# A nanobody interface on a VapC family toxin

The site on this target, a VapC family toxin of a type II toxin-antitoxin system from Acidobacteriota, posed a problem of mixed chemistry. Acidic side chains, a lysine, exposed backbone and hydrophobic groups lay close together, so a binder had to cover the nonpolar surface while giving partners to the polar groups it buried.

Target sequence: MGLKPIYVYLDSCLVIYLVEEHQIFAPLLENYIENTPDLIFVVSDLTEMECLVIPFRKNNQRLIEKFYDWFNQAKIVSLNKEIFHQAAQLRADFSSLKTPDALHLATAIHHNCHEFWTNDNRLDKVSPNLVKNILTN

Starting nanobody (VHH): QVKLQESGGGLVQPGESLTLSCAVSVRLVYIARMGWYRQAPGKQREMVASITRTGSTEYLDSVKGRFTVSRDNTKNTVKLQMNSLKPEDTAIYYCNAGLRRGYNLEDYWGQGTQVTVSS

Here is the predicted structure of the unmutated complex.
Amino acid sequence: MGLKPIYVYLDSCLVIYLVEEHQIFAPLLENYIENTPDLIFVVSDLTEMECLVIPFRKNNQRLIEKFYDWFNQAKIVSLNKEIFHQAAQLRADFSSLKTPDALHLATAIHHNCHEFWTNDNRLDKVSPNLVKNILTN
Amino acid sequence: QVKLQESGGGLVQPGESLTLSCAVSVRLVYIARMGWYRQAPGKQREMVASITRTGSTEYLDSVKGRFTVSRDNTKNTVKLQMNSLKPEDTAIYYCNAGLRRGYNLEDYWGQGTQVTVSS
């Protein structure tokens, strides 16, 4: 009867693949979703910003609406001072980690997400118990 | 906008079978839970069968072994196979879908389809 949701933070590129229906990566990602009994997508204001850059630049109103429709199902969280401090610590510990990735990871940690899904192999080493690269074979 | 549309109801004799179908306007991969509920005149709506995204099922005790819920992600449909129907199965049957909006699991309902088992 009851569902026990898994909180999954999605990297911005994965949201883009889902919304734009990437011919290769969207089906692979949907298979992971299909095999998860219940999940709550967690993303942040940074995710929205990153996803909307190209649609705004192109004045593509149809695509903008598709992103907003997708975001309605997700929990969108804000970045706060603690998240920025955690991101700074992550970058201090991993010198190749770029600021957007550090902020996404820190946000997932701050909100106690069970998993962080990405298509970026470089993130596996930063938080191996949290990060899952779901698009590699 | 999420839309659910039931079909397959009707009038049958005891012991006969019916298949209810529910067409869903969003991809089933995003739906955490689908279910069938029923409401007989003067009674509260009760869960009959549910199925999760991964295929786990739950049934009302009085229908176990007679009813089977299934989902077809390619056709975006959920079905309820009802065998060995009894007069007490007479009710309006509703399709239900649970979708996440943030942390909340929100329920969406169809309009219902009548199943009548005569004596």

All structures and binding effects described here were computed by a predictive model, and none was measured. Residues are numbered sequentially along each chain, without an antibody numbering scheme. Each variant carried one substitution and was compared with the parent, the best design up to that point.

## CDR1 and CDR3 around target Gln73 and Lys75

Y30F removed the hydroxyl from binder Tyr30, a CDR1 residue that lay against target Phe41 and Gln73. The variant ranked far worse, and the parent was kept. The model could no longer place the nanobody with confidence. Since the ring was unchanged, the hydroxyl probably mattered, although the starting contacts did not show why.

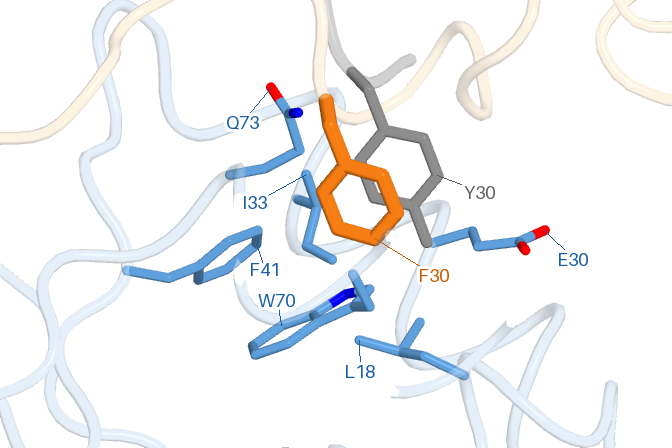
Y30F near target Phe41, Trp70 and Gln73, with the old side chain in gray, the new one in orange and target residues in blue. Here and below, any dashes link polar atoms that lie close in one sampled model; only those that persist from model to model count as bonds in the text.

Y103D put a carboxylate in CDR3, where binder Tyr103 had rested on the target's strand residues Tyr7, Ile40 and Lys75. The modelled interface improved, and this variant became the parent. Asp103 formed a salt bridge with Lys75 and a hydrogen bond with Tyr7. Pairing with the lysine's charge and the tyrosine's hydroxyl was apparently worth more than covering them with a ring.

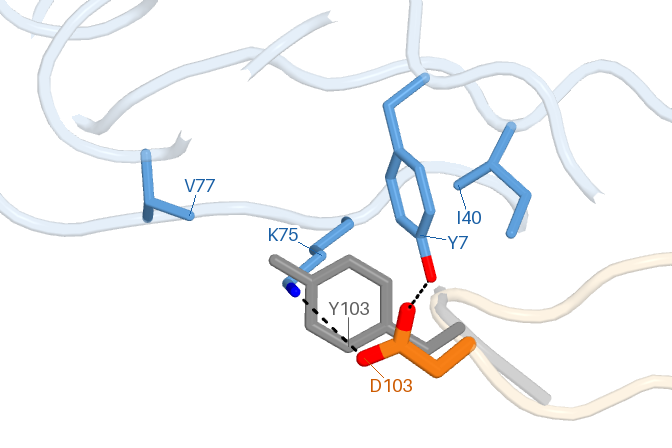
Y103D with target Tyr7, Ile40 and Lys75.

G102T added a branched side chain to binder Gly102 in CDR3, whose backbone was hydrogen-bonded to the backbone of target Gln73. Predicted affinity was far lower, and the substitution was dropped. No reliable pose emerged. Glycine allows close approach and backbone angles that other residues find difficult, and either property could have been needed for this bond.

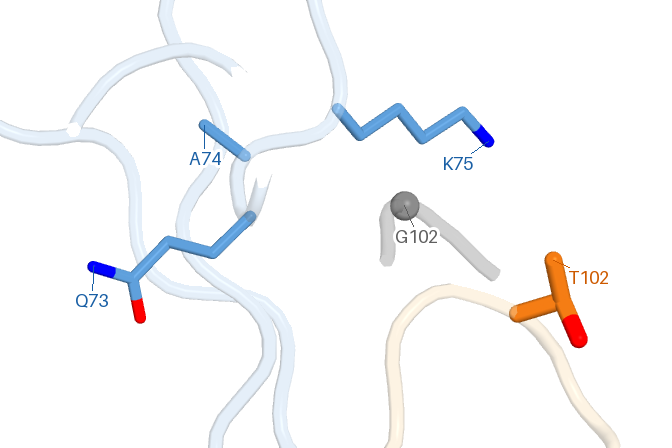
G102T laid onto the parent's pose, beside target Gln73, Ala74 and Lys75.

## The surface around target Asp38

A32P placed a rigid ring at binder Ala32, a CDR1 residue that only grazed target Leu3 and Asp38. The variant ranked about level with the parent and was not adopted. Pro32 made similarly faint contact with Pro37 and Asp38, while binder Arg53 gained a hydrogen bond to the backbone of target Ile33. The loop seemed to tolerate proline without gaining useful packing from it.

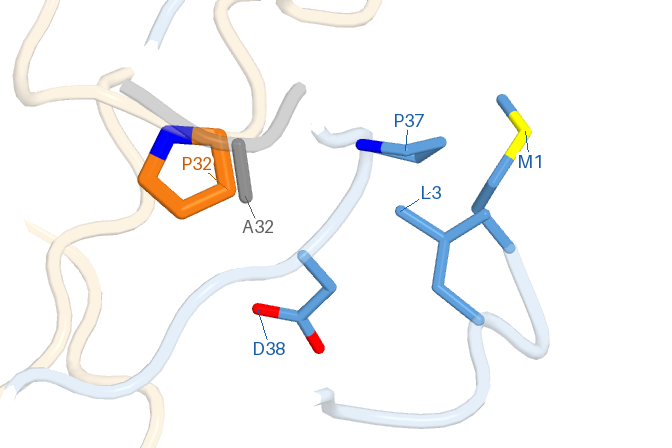
A32P with target Leu3, Pro37 and Asp38.

A32L gave the same lightly touching alanine a longer hydrophobic side chain. This substitution was predicted to stabilize the complex and was carried forward with Y103D. Leu32 packed against target Asp38, and binder Arg53 again gained the bond to the Ile33 backbone. That bond had also appeared with proline, to no benefit, so the likelier explanation was that leucine filled space the shorter residues could not reach.

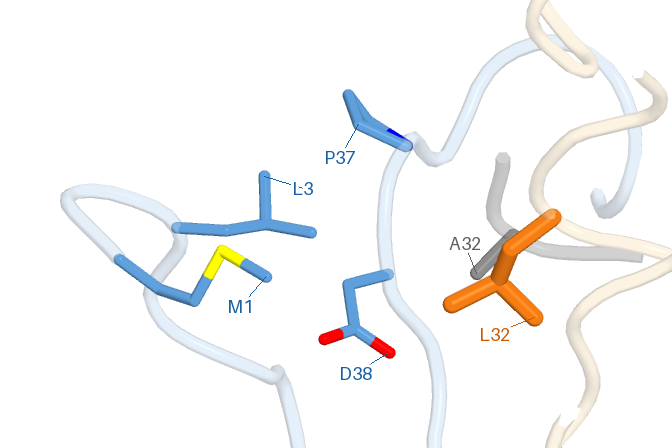
A32L with target Leu3, Pro37 and Asp38.

R100Y replaced binder Arg100 in CDR3, which formed a salt bridge with target Asp38 and lay against Ile40. The variant was inferior by the score, so arginine stayed. Tyr100 hydrogen-bonded to Asp38 and packed along Asp38, Leu39 and Ile40, and binder Asp103 also came to rest on Ile40. However, the salt bridge was gone, as were the hydrogen bonds from binder Gly102 to target Gln73 and from binder Asp103 to target Tyr7. The added packing apparently could not make up for the lost charge pair and the disturbance further along the loop.

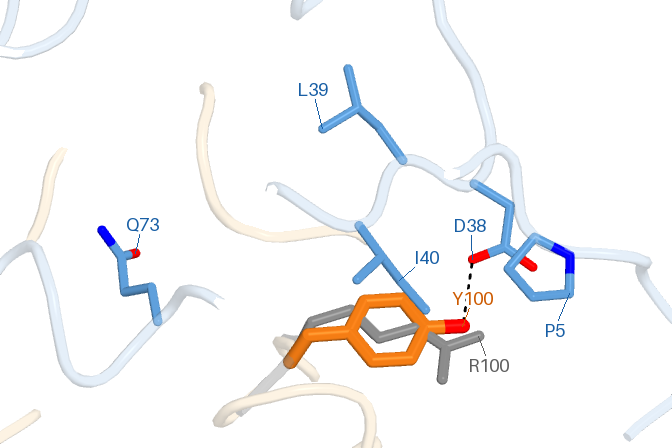
R100Y with target Asp38, Leu39 and Ile40.

## The patch around target Trp70 and Gln73

R101K exchanged one positive side chain for another at binder Arg101 in CDR3, which only brushed target Asn72 and Gln73. Predicted affinity was essentially unchanged, and the parent was retained. Lys101 touched the same residues just as lightly, suggesting that the guanidinium group had no specific role.

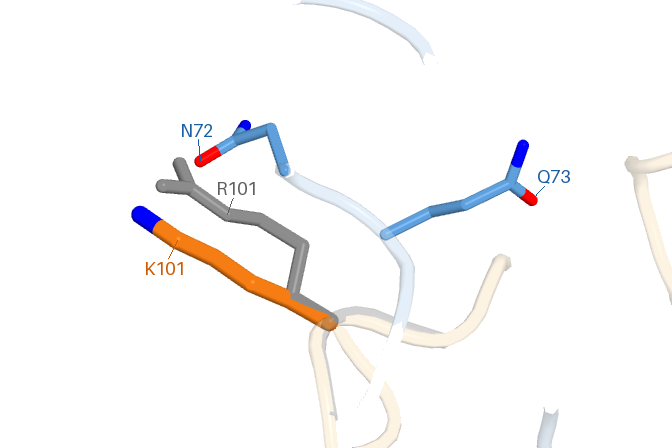
R101K beside target Asn72 and Gln73.

Y30D introduced a short, acidic side chain at binder Tyr30. In the current parent, this tyrosine packed against target Phe41, Trp70 and Gln73 and also hydrogen-bonded to Trp70. The modelled interface deteriorated sharply, and the variant was discarded. Its binding mode was left uncertain. Aspartate was probably too short to replace the ring and costly to bury beside aromatic residues. The parent's bond to Trp70 also offered a possible reason for the earlier result with phenylalanine, which lacks a hydroxyl.

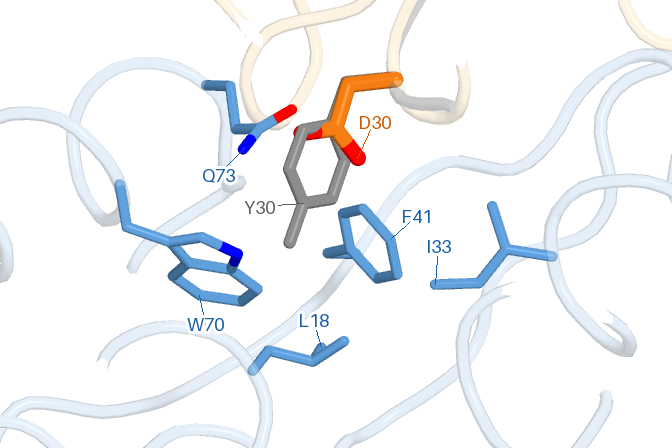
Y30D laid onto the parent's pose, near target Phe41, Trp70 and Gln73.

Y30W tried a larger aromatic group in place of the same tyrosine, against target Phe41, Trp70 and Gln73. It ranked worse and was not kept, though the drop was smaller than with phenylalanine or aspartate. Trp30 still packed on Phe41 and Trp70 but lost both the Gln73 contact and the hydrogen bond. The indole seemed to preserve part of the fit without presenting a polar group where tyrosine did.

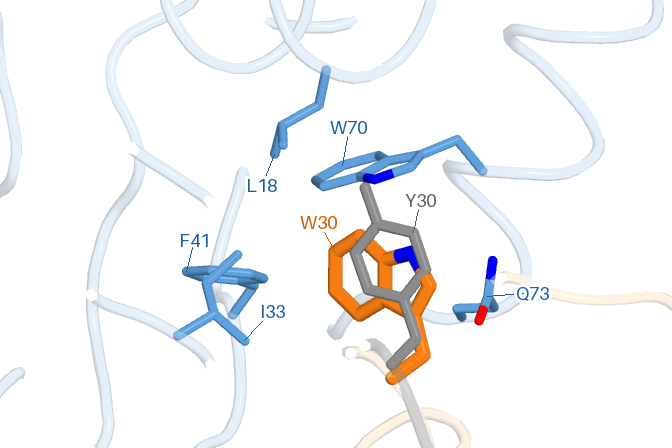
Y30W with target Phe41, Trp70 and Gln73.

## The helix carrying target Glu30 and Ile33

R53M removed the charge from binder Arg53 in CDR2. The arginine lay against target Ile33 and Glu34 and hydrogen-bonded to the backbone of Ile33 and Thr36, where the helix gave way to a loop. The change was predicted to destabilize the complex severely and was rejected. The model found no dependable arrangement of the two chains. Helix ends expose backbone carbonyls that suit a positive hydrogen-bond donor, and methionine could mimic only the nonpolar stem of arginine.

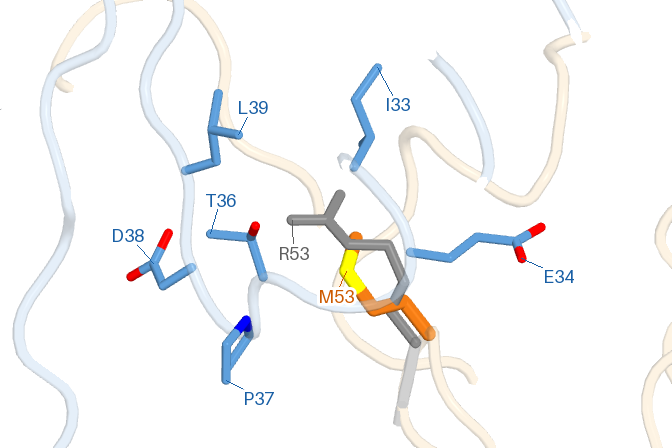
R53M laid onto the parent's pose, near target Ile33, Glu34 and Thr36.

R27V put a small hydrophobic residue in CDR1, where binder Arg27 formed a salt bridge with target Glu30. The variant was far inferior by the score, and Arg27 was retained. Val27 scarcely reached Glu30. Binder Tyr30 also lost its packing on target Trp70, and binder Thr54 its packing on target Asn35, which suggested that the salt bridge helped to position the nanobody as a whole.

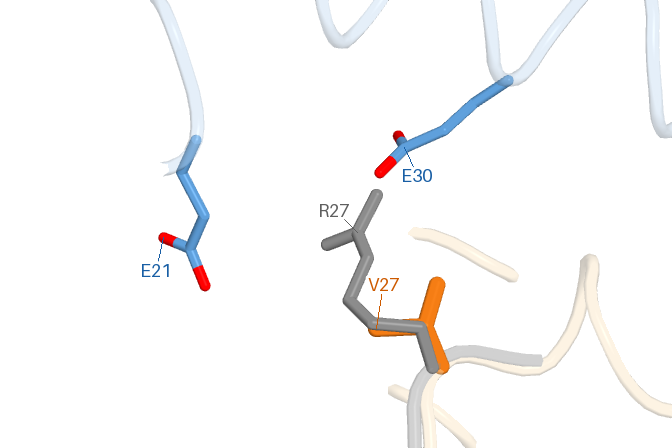
R27V with target Glu21 and Glu30.

## CDR3 opposite target Gln73

L99M replaced binder Leu99, a CDR3 residue without any consistent target contact, with an unbranched side chain. Predicted affinity was higher, and the variant became the parent, now carrying Y103D, A32L and L99M. Met99 packed against target Gln73. Its extra reach and flexibility probably let it meet a surface that leucine had missed.

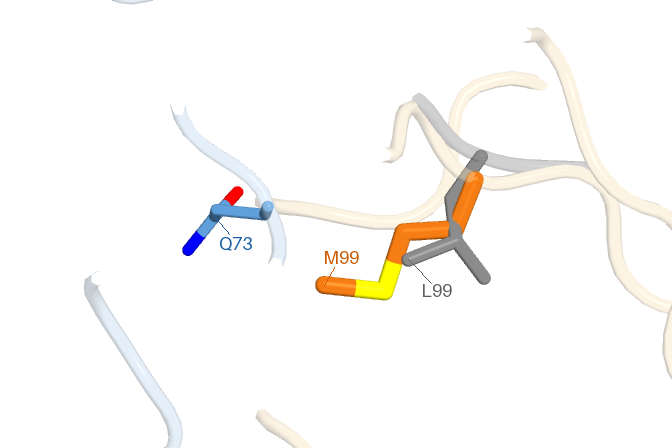
L99M beside target Gln73.

G102S placed a small polar side chain on binder Gly102, which still shared a backbone hydrogen bond with target Gln73. The variant ranked far worse and was set aside. As with threonine, the model gave no trustworthy pose. Branching therefore could not be the whole explanation, and the position seemed to need glycine's minimal size or its backbone freedom.

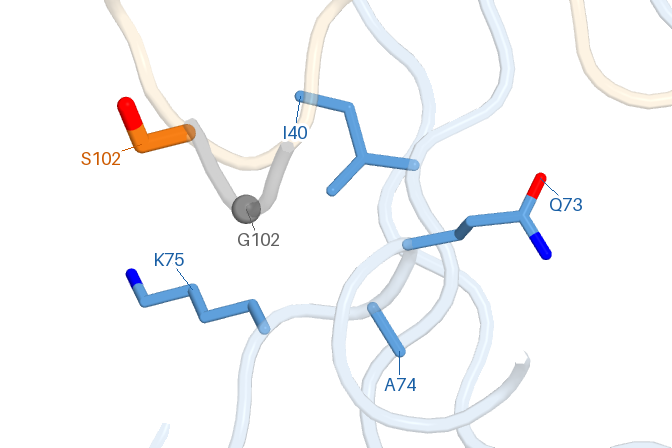
G102S with target Ile40, Gln73, Ala74 and Lys75.

## Target Ile33 to Thr36, and the Trp70 helix

R53Y offered an aromatic ring and a hydroxyl in place of binder Arg53, which packed on target Ile33 and Glu34 and bonded to the backbone of Ile33 and Thr36. The modelled interface deteriorated greatly, so the parent stood. The nanobody's placement again became uncertain. Taken with methionine, this suggested that neither bulk nor a neutral donor could replace a flexible, positively charged group able to bridge backbone carbonyls.

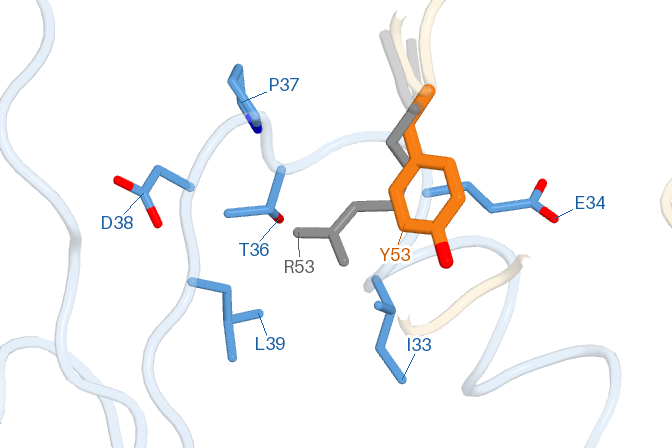
R53Y laid onto the parent's pose, near target Ile33, Glu34 and Thr36.

Y30R brought a long, positive side chain to binder Tyr30, the residue that packed on target Phe41, Trp70 and Gln73 and hydrogen-bonded to Trp70. Predicted affinity was much lower, and tyrosine was kept. Arg30 lay against Trp70 and Gln73 and hydrogen-bonded to Gln73, while binder Arg100 gained contact with target Pro5. The Phe41 contact and the bond to Trp70 were lost. Across the substitutions tried here, the most consistent reading was that the patch preferred a ring and a well-placed hydroxyl together.

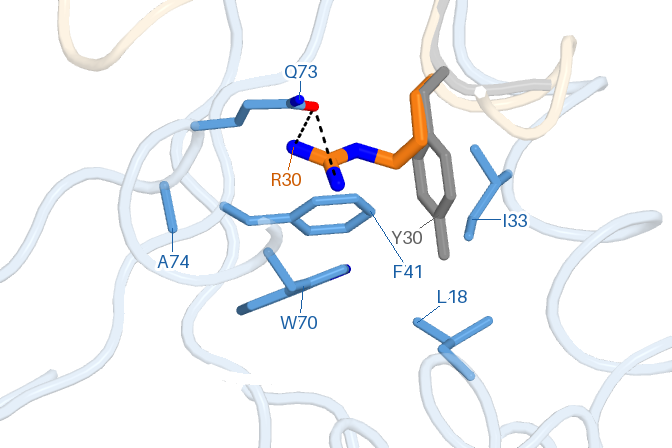
Y30R with target Phe41, Trp70 and Gln73.

R101S shortened and neutralized binder Arg101, which had only marginal contact with target Asn72 and Gln73. The variant was on a par with the parent by the score and was not taken forward. Ser101 formed a hydrogen bond to the backbone of Asn72, but an exposed bond of this kind may gain little over one to water. Neither length nor charge appeared important here.

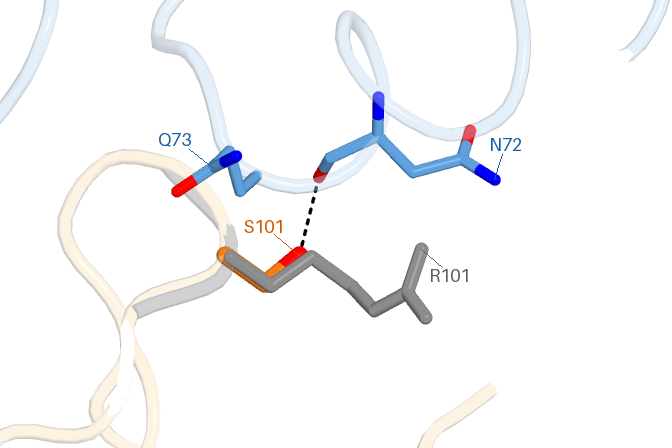
R101S beside target Asn72 and Gln73.

## The complete interface

The best design combined A32L, L99M and Y103D. It ranked far better than the starting nanobody, although its predicted interface was only moderately confident.

Final sequence: QVKLQESGGGLVQPGESLTLSCAVSVRLVYILRMGWYRQAPGKQREMVASITRTGSTEYLDSVKGRFTVSRDNTKNTVKLQMNSLKPEDTAIYYCNAGMRRGDNLEDYWGQGTQVTVSS

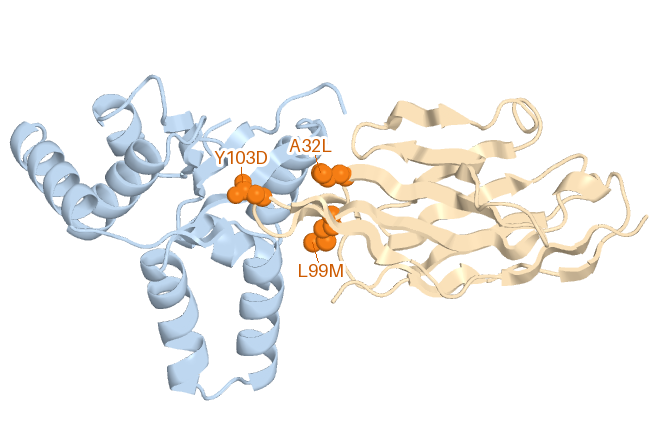
The whole final complex, with the target in pale blue, the binder in pale orange and the side chains that differ from the start as orange spheres.

The predictions favored a binder that matched each charge in the site: Arg27 opposite target Glu30, Arg100 opposite target Asp38, and Asp103 opposite target Lys75 and Tyr7. They also favored Arg53 against the target backbone at Ile33 and Thr36, Tyr30 on the target's Phe41 and Trp70 patch, and Gly102 against the backbone of target Gln73. At the margins, longer nonpolar side chains helped where they reached the target, as Leu32 did at Asp38 and Met99 at Gln73. Binder position 101 accepted arginine, lysine or serine. Binder Val29, Thr54 and framework Asn73 also contacted the region from target Glu30 to Pro37, but their preferences went untested.

By these predictions, a designer should avoid adding a side chain at binder position 102, giving up the ring or hydroxyl of Tyr30, or trading Arg27, Arg53 or Arg100 for neutral residues, even when the replacement offers more packing.